Designing a nanobody against a HAD family hydrolase

The target is a HAD family hydrolase from Chloroflexota, or possibly one domain of it. The site spans helices, strands and loops, mixing hydrophobic and charged side chains.

Target: MNIYFDCDYTLITWDGKLRPKVEDTFRKLKEDGHDIYVWSGVGIRWLEVRRHNLEQYVTDCFHKPLFDYERKMQEFGIDPRPDIIVDDYLEITRFFGGIRITPYVYEKLDDRDMDKVYQFISSVSSNQRPDFTLNS

Starting nanobody: QVQLVESGGGLVRTGGSLRLSCAASGSDVSIVAAKWYRQAPGLQREWIATIVGRSYVTYASSVEGRFTGSRENEETVYLYLNNLEPEDTAVYYCEVIIVENLDSYWGQGTQVTVSS

Computed backbone of the complex, before any changes:
């Protein structure tokens, strides 16, 4: 699958500190055969990806549509299309299909929401019956 | 109060086609993933397709190339059944997972009957 992650408050804090388990999650998703993309309303965030040594996992970075999603997808040249997204903003997750993650604004070293993201993506990408309890 | 409605089943001749539909309703629901299953008389329920997001679809080998899944919009998924054979006769179920809570919801099932 082509999996798109928002940058600010999804992967990093307001001041650029990496959310726990991001690298572990990216590594496992790549091992499972997925492609990972990072997009942001701020712009193309390769500098943040490299700052956190994540470039080996990330296939590409794009400018994220904030409204008029289909037209902006074309305008920004976003290809391939997202199969699933991870974002703290509900409207975009509804449109594309995704996981609304709790915003990571301030550093919280015991945050494990990335593990839940991996568990969900793993469950829907396999041909097994999904686990209906992601909060266990 | 998420409610799931399946439709589009019926009686069809061998080689015919049907479109199954699965629609979620409730306050502000959106589908992140859907799975299609079927249960023939006397058999176990069988997974047949998974739809993730807007366009990612995987199929069981028994239906690949004949069935096509799609997400019509935020609340609705389809399963197109082509080149139907008598062994495709079953009750077809959809399971959806919604963005709002990542919980699963099941439809009531829709009967597909393929005659010779």

All structures and outcomes here are a model's predictions, plausible but unverified by experiment. Numbering is sequential along each chain, and residues are the nanobody's unless marked as the target's. Each trial edits the best design so far, called the working design, and is compared with it.

Trial 1. Val52 rests against target Met1, Ile84 and Val124, and Ile97 against target Phe120 and Pro130. Is Val52 to Leu with Ile97 to Leu a predicted upgrade for binding? Result: No, a large downgrade. The variant cannot be placed reliably, so contacts offer no explanation.

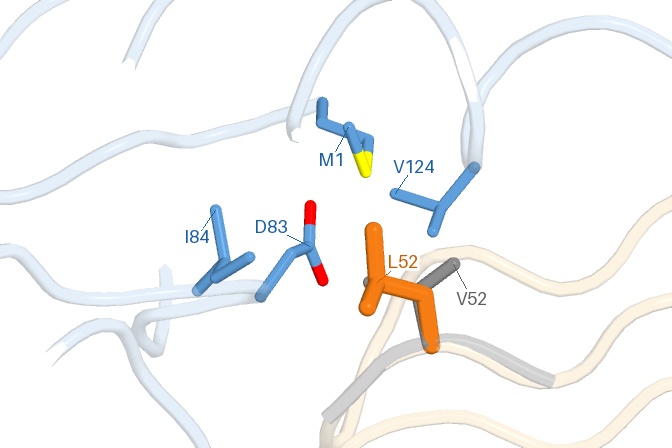
Val52 to Leu, overlaid on the earlier pose, with the old side chain gray, the new orange, and target Met1, Ile84 and Val124 blue. Throughout, dashed lines are the polar contacts of just the one model drawn; only those that persist from model to model count as bonds in the text.

Trial 2. In CDR2, Arg54 touches target Phe95 and Phe96, near target Arg81. Is Arg54 to Tyr predicted to bind better, worse or the same? Result: Better, and it is carried forward. Tyrosine lies against target Arg81 and Phe96 and keeps a hydrogen bond to the target Phe95 backbone. Removing repulsion between positive charges probably helps.

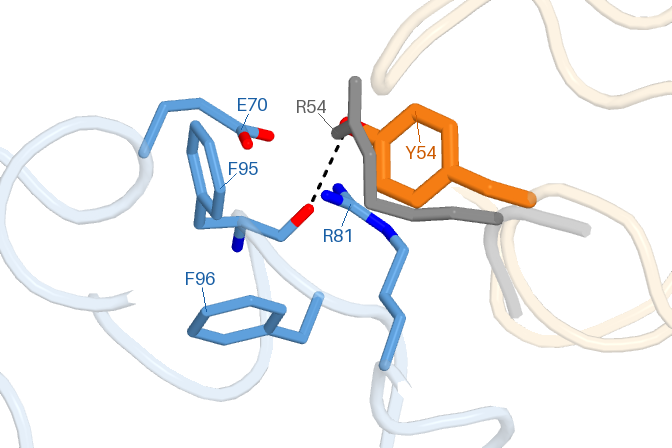
Arg54 to Tyr beside target Arg81, Phe95 and Phe96.

Trial 3. Val29 has no stable contact, Val32 touches target Ile84, Gly98 and Phe120, Val99 touches target Thr93 and Arg94, and Glu100 salt-bridges that arginine. Should changing all three valines to Ala, and Glu100 to Ile, keep, gain or lose binding? Result: A predicted gain, and all four edits stay. The nanobody shifts: Ala32 retains target Phe120, Ala99 bonds backbone to backbone with target Arg100, and Ile100 meets target Leu90 and Arg100. Smaller side chains may let the loops settle closer, though no edit is isolated.

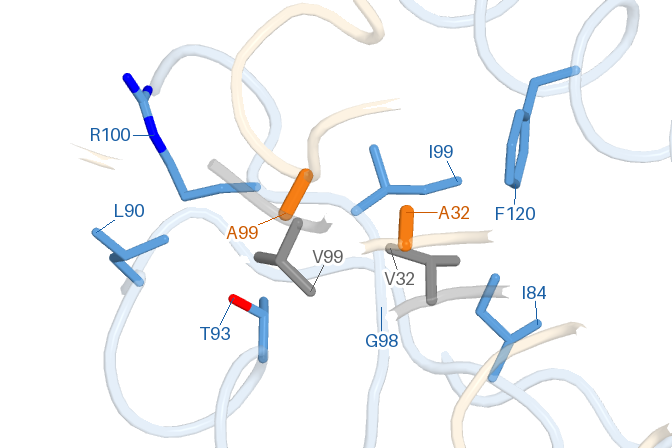
Val99 to Ala and Val32 to Ala near target Thr93, Arg100 and Phe120.

Trial 4. Ala32, Ala99 and Ile100 hold those contacts, while Asn101 has none. Would modelled binding be better or worse after Ala32 to Val, Ala99 to Val, Ile100 to Glu and Asn101 to Asp? Result: Worse. The salt bridge to target Arg94 returns, but apparently cannot replace the backbone bond at 99 and hydrophobic contact at 100.

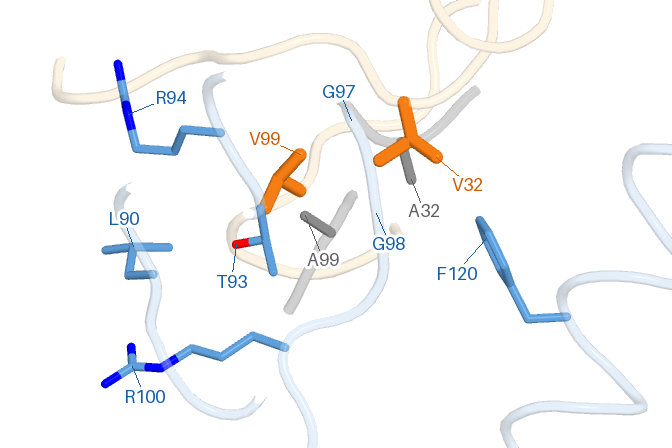
Ala99 to Val and Ala32 to Val near target Arg94, Arg100 and Phe120.

Trial 5. Ala32 and Ile97 both touch target Phe120. Is Ala32 to Leu with Ile97 to Leu a predicted upgrade? Result: No, a steep downgrade, with no dependable placement. Ile97 to Leu, shared with trial 1, is suspect but untested alone.

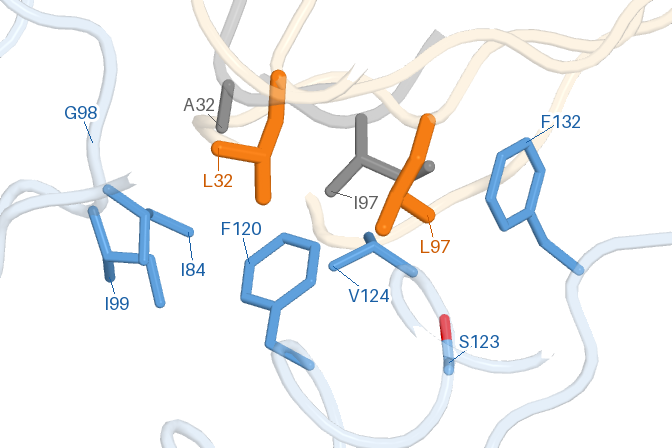
Ala32 to Leu and Ile97 to Leu around target Phe120.

Trial 6. Ala33 touches target Phe120, and Thr58 hydrogen-bonds to target Asn127. Is computed binding better, worse or the same with Ala33 to Glu and Thr58 to Leu? Result: Far worse. The nanobody moves, and Leu58 trades that bond for contact with target Val124 and Ser125. Glu33 puts a charge against target Phe120, probably a poor match.

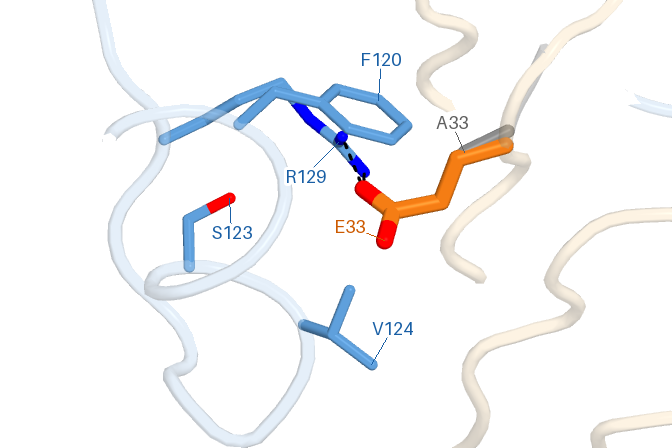
Ala33 to Glu beside target Phe120 and Val124.

Trial 7. Val52 meets target Met1, Ile84 and Val124, and Ile100 meets target Leu90 and Arg100. Is Val52 to Leu with Ile100 to Val expected to keep, gain or lose binding? Result: Likely to lose a great deal. Those contacts persist and Leu52 adds target Phe120, but Tyr56 loses target Asp83. Leucine may crowd this patch, which would also fit trial 1.

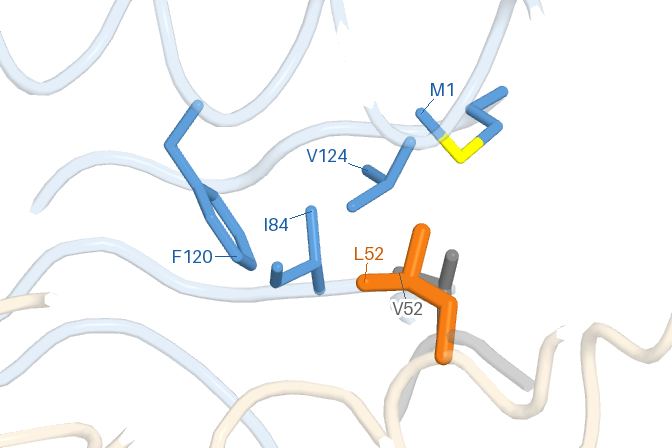
Val52 to Leu among target Met1, Ile84, Phe120 and Val124.

Trial 8. Ser30 grazes target Arg94, Tyr54 bonds to that residue's backbone and touches target Phe96 and Gly97, Asn101 is free, and Leu102 touches target Ile99, Lys116 and Phe120. Would Ser30 to Phe, Tyr54 to Phe, Asn101 to Asp and Leu102 to Asn make predicted binding better or worse? Result: Neither, and the working design stands. Phe54 loses the hydrogen bond, while Phe30 reaches target Leu90 and Arg94 and Asn102 bonds to the target Lys116 backbone. Gains and losses may cancel.

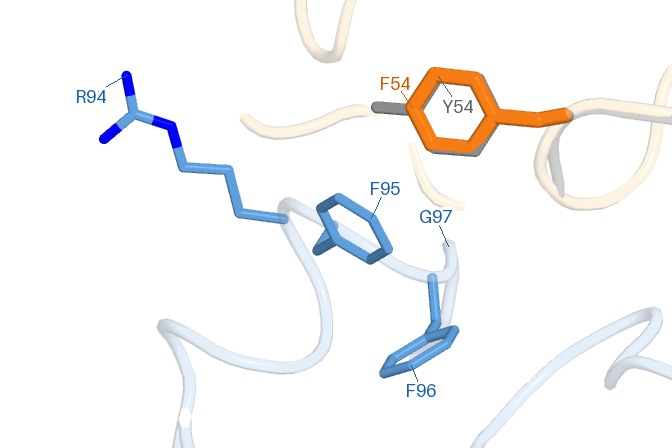
Tyr54 to Phe beside target Arg94, Phe96 and Gly97.

Trial 9. Tyr56 leans on target Met1 and Asp83. Is Tyr56 to Gly a predicted upgrade? Result: No, a large downgrade. Both contacts vanish, and Val52 and Tyr54 lose contacts too, suggesting the ring helps seat CDR2.

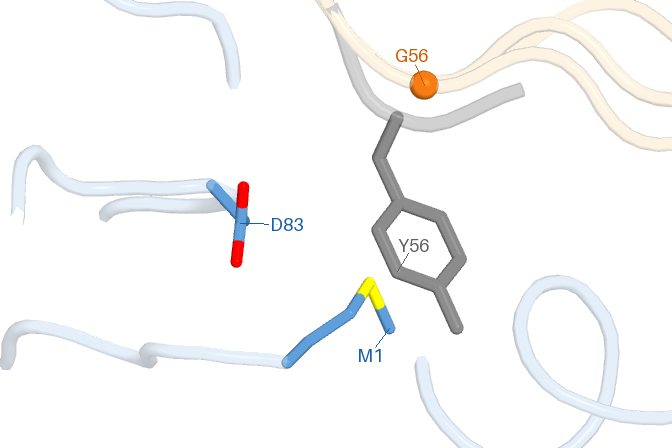
Tyr56 to Gly beside target Met1 and Asp83.

Trial 10. Gly53 skims target Asp83 and Gly97, while Tyr56 covers target Met1 and Asp83. Is Gly53 to Pro with Tyr56 to Phe modelled as better, worse or the same? Result: Much worse. In a shifted pose, Phe56 touches target Met1 and Ile84, and Val52 loses both. Proline's rigidity or the missing hydroxyl could be responsible.

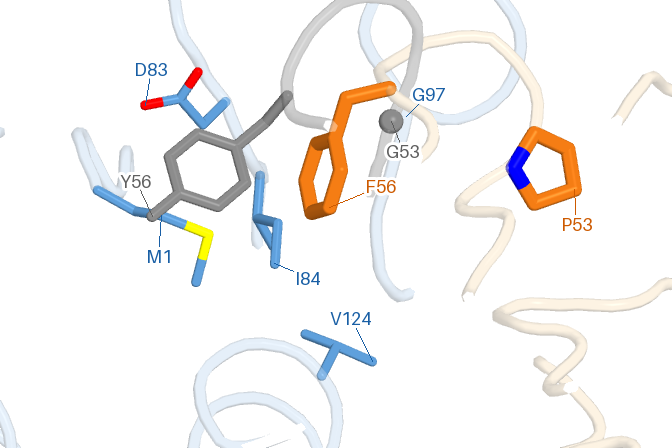
Tyr56 to Phe and Gly53 to Pro near target Met1, Asp83 and Ile84.

Trial 11. In CDR3, Ala99 pairs its backbone with target Arg100. Is Ala99 to Gly expected to keep, gain or lose binding? Result: Likely to keep it, and alanine stays. The bond survives a change in pose, so the methyl group seems dispensable.

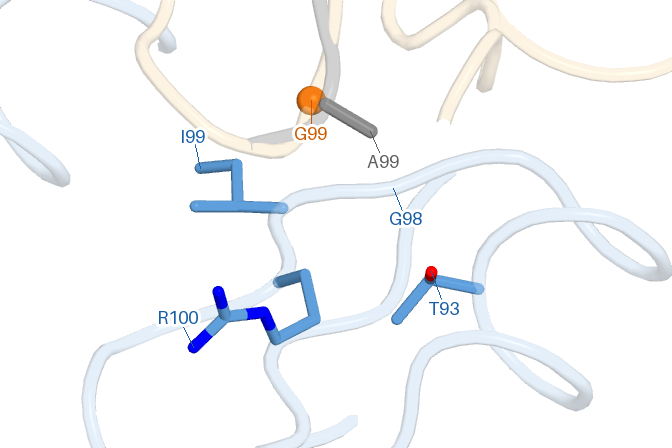
Ala99 to Gly beside target Thr93 and Arg100.

Trial 12. Asn101 lacks a partner, while Leu102 lies against target Ile99, Lys116 and Phe120. Would predicted binding be better or worse after Asn101 to Leu and Leu102 to Gly? Result: Far worse. Gly102 loses those contacts, and Leu101 only brushes target Arg100. Uncovering the hydrophobic patch is the likely cost.

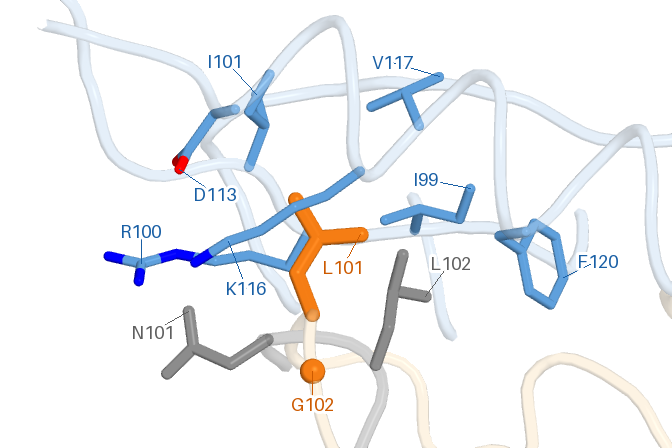
Leu102 to Gly and Asn101 to Leu near target Ile99, Lys116 and Phe120.

Trial 13. Asp28 grazes target Leu90 and Arg94, Tyr54 contacts target Arg94, Phe96 and Gly97, and Ala99 and Ile100 engage target Arg100. Are Asp28 to Thr, Tyr54 to Arg, Ala99 to Thr and Ile100 to Glu a predicted upgrade? Result: No, a downgrade. Thr99 keeps the backbone bond as the nanobody shifts, but Glu100 loses target Arg100, and Glu74 its salt bridge to target Arg94. Renewed repulsion between Arg54 and target Arg81 may contribute.

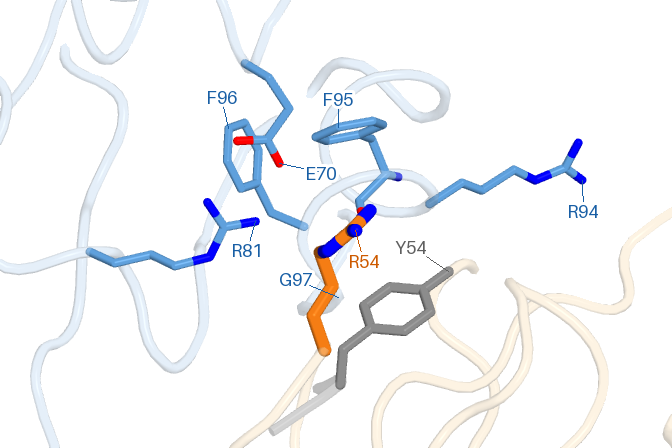
Tyr54 to Arg beside target Arg81, Phe95 and Phe96.

Trial 14. Tyr54 touches target Phe96 and Gly97 and bonds to the target Arg94 backbone. Is Tyr54 to Val predicted to bind better, worse or the same? Result: About the same, and tyrosine stays. Valine still reaches target Phe96, suggesting that avoiding positive charge matters more than having a ring.

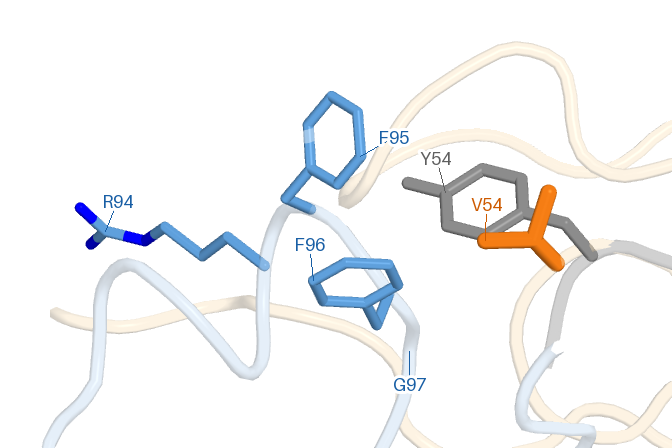
Tyr54 to Val beside target Arg94 and Phe96.

Trial 15. Lys35 contacts target Ser123 and Val124, Ser55 skims target Asp83, Ile97 touches target Phe120, and Ala99 bonds to target Arg100. Should Lys35 to Gln, Ser55 to Asn, Ile97 to Val and Ala99 to Arg keep, gain or lose binding? Result: A heavy predicted loss. Arg99 adds contacts but sits near positively charged target Arg94, and the shifted CDR2 loses target Met1 and Phe96. Bulk and repulsion may outweigh the additions.

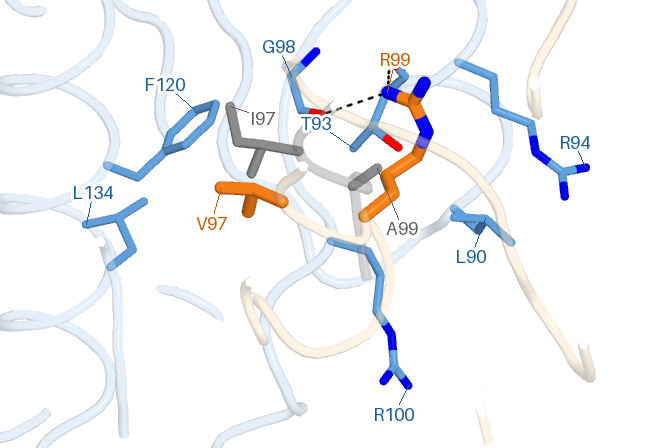
Ala99 to Arg and Ile97 to Val near target Arg94 and Phe120.

Trial 16. In CDR1, Ser30 brushes target Arg94, and Ile31 has no lasting contact. Would modelled binding be better or worse after Ser30 to Gly and Ile31 to Phe? Result: Better, and both are carried forward. Each makes only light contact, but the pose changes: Ser27 and Ala29 gain backbone hydrogen bonds with target Arg94 and Thr93 respectively, and Ala29 meets target Leu90. The pair probably reshapes the loop.

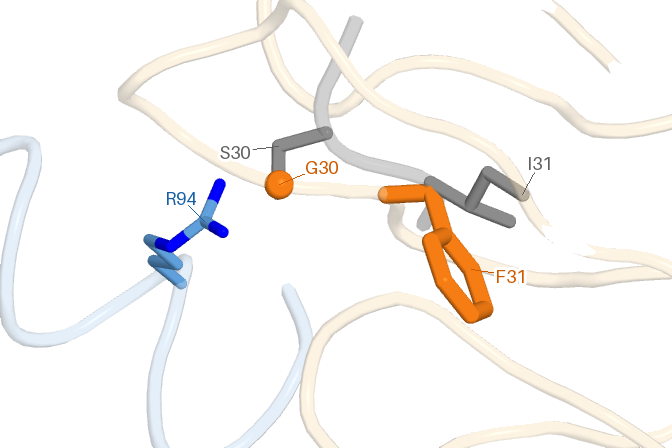
Ser30 to Gly and Ile31 to Phe near target Arg94.

Trial 17. Ala29 now nestles against target Leu90 and Arg100, its backbone bonded to target Thr93 and Arg94. Is Ala29 to Val a predicted upgrade? Result: No, a downgrade. Valine merely grazes target Arg94, and Ser27 loses its bond. The branched side chain seems too bulky for this close approach.

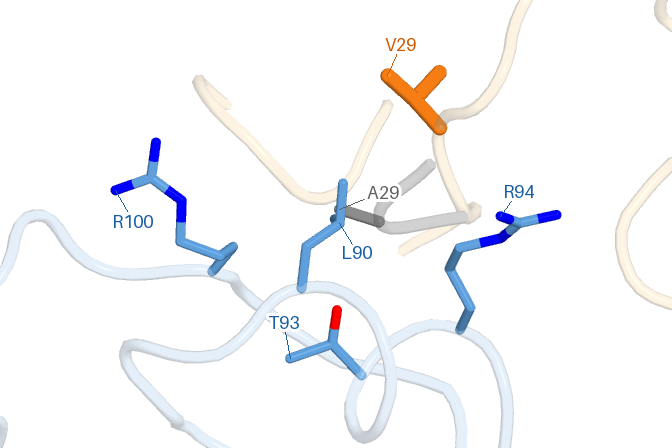
Ala29 to Val among target Leu90, Thr93, Arg94 and Arg100.

Trial 18. Asp28 lightly touches target Leu90 and Arg94, Lys35 skims target Ser123, Val124 and Gln128, Tyr54 brushes target Phe95 and Phe96, and Ser104 is free. Is computed binding better, worse or the same with Asp28 to Trp, Lys35 to Gln, Tyr54 to Leu and Ser104 to Asp? Result: Far worse. Leu54 settles against both phenylalanines, but Ser27 and Ala29 lose their backbone bonds, plausibly the greater effect.

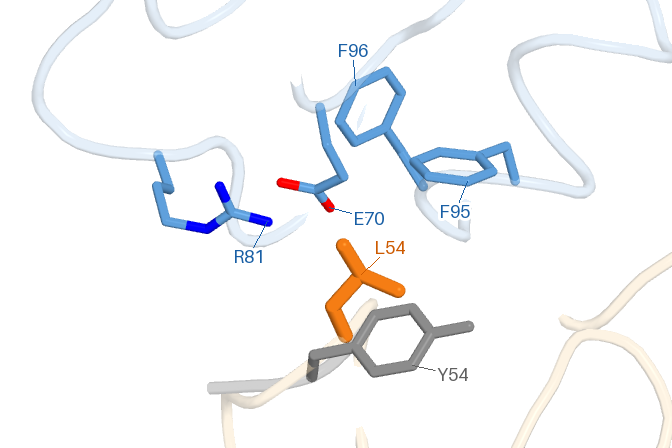
Tyr54 to Leu beside target Phe95 and Phe96.

The best design overall comes from trial 16. It carries Val29 to Ala, Ser30 to Gly, Ile31 to Phe, Val32 to Ala, Arg54 to Tyr, Val99 to Ala and Glu100 to Ile. Its interface is confidently modelled, and its predicted binding is far better than the starting design's.

Final nanobody: QVQLVESGGGLVRTGGSLRLSCAASGSDAGFAAAKWYRQAPGLQREWIATIVGYSYVTYASSVEGRFTGSRENEETVYLYLNNLEPEDTAVYYCEVIIAINLDSYWGQGTQVTVSS

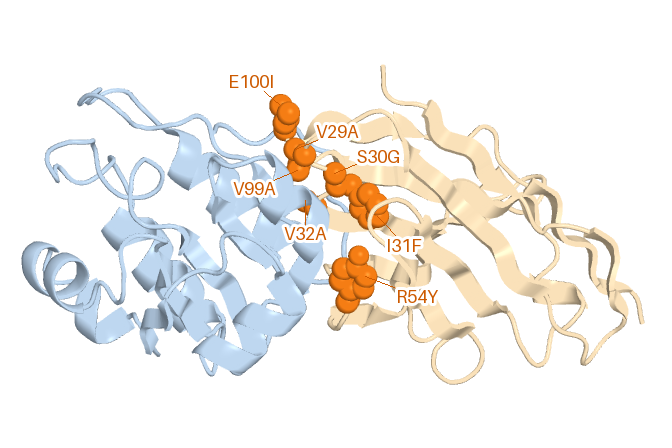
The final complex, with the target pale blue, the nanobody pale orange, and side chains that differ from the start as orange spheres.

What does this target want from a binder? The predictions favor small residues where backbones meet: alanine at 29 beside target Thr93 and Arg94, apparently helped by Gly30 and Phe31 together, and alanine or glycine at 99 opposite target Arg100. They favor closely fitting hydrophobic contacts, with Ala32, Ile97 and Leu102 around target Phe120, Ile100 on target Leu90, and Val52 against target Met1, Ile84 and Val124. Tyr56 appears to anchor CDR2, while uncharged tyrosine or valine suits position 54. Thr58 hydrogen-bonds to target Asn127, and framework Glu74 and Glu75 pair with target Arg94.

The predictions disfavor valine at 29, arginine at 54 and glycine at 56. Less certainly, since these edits come in groups, they also argue against leucine at 52 or 97, charge at 33 or 99, proline at 53 and glycine at 102.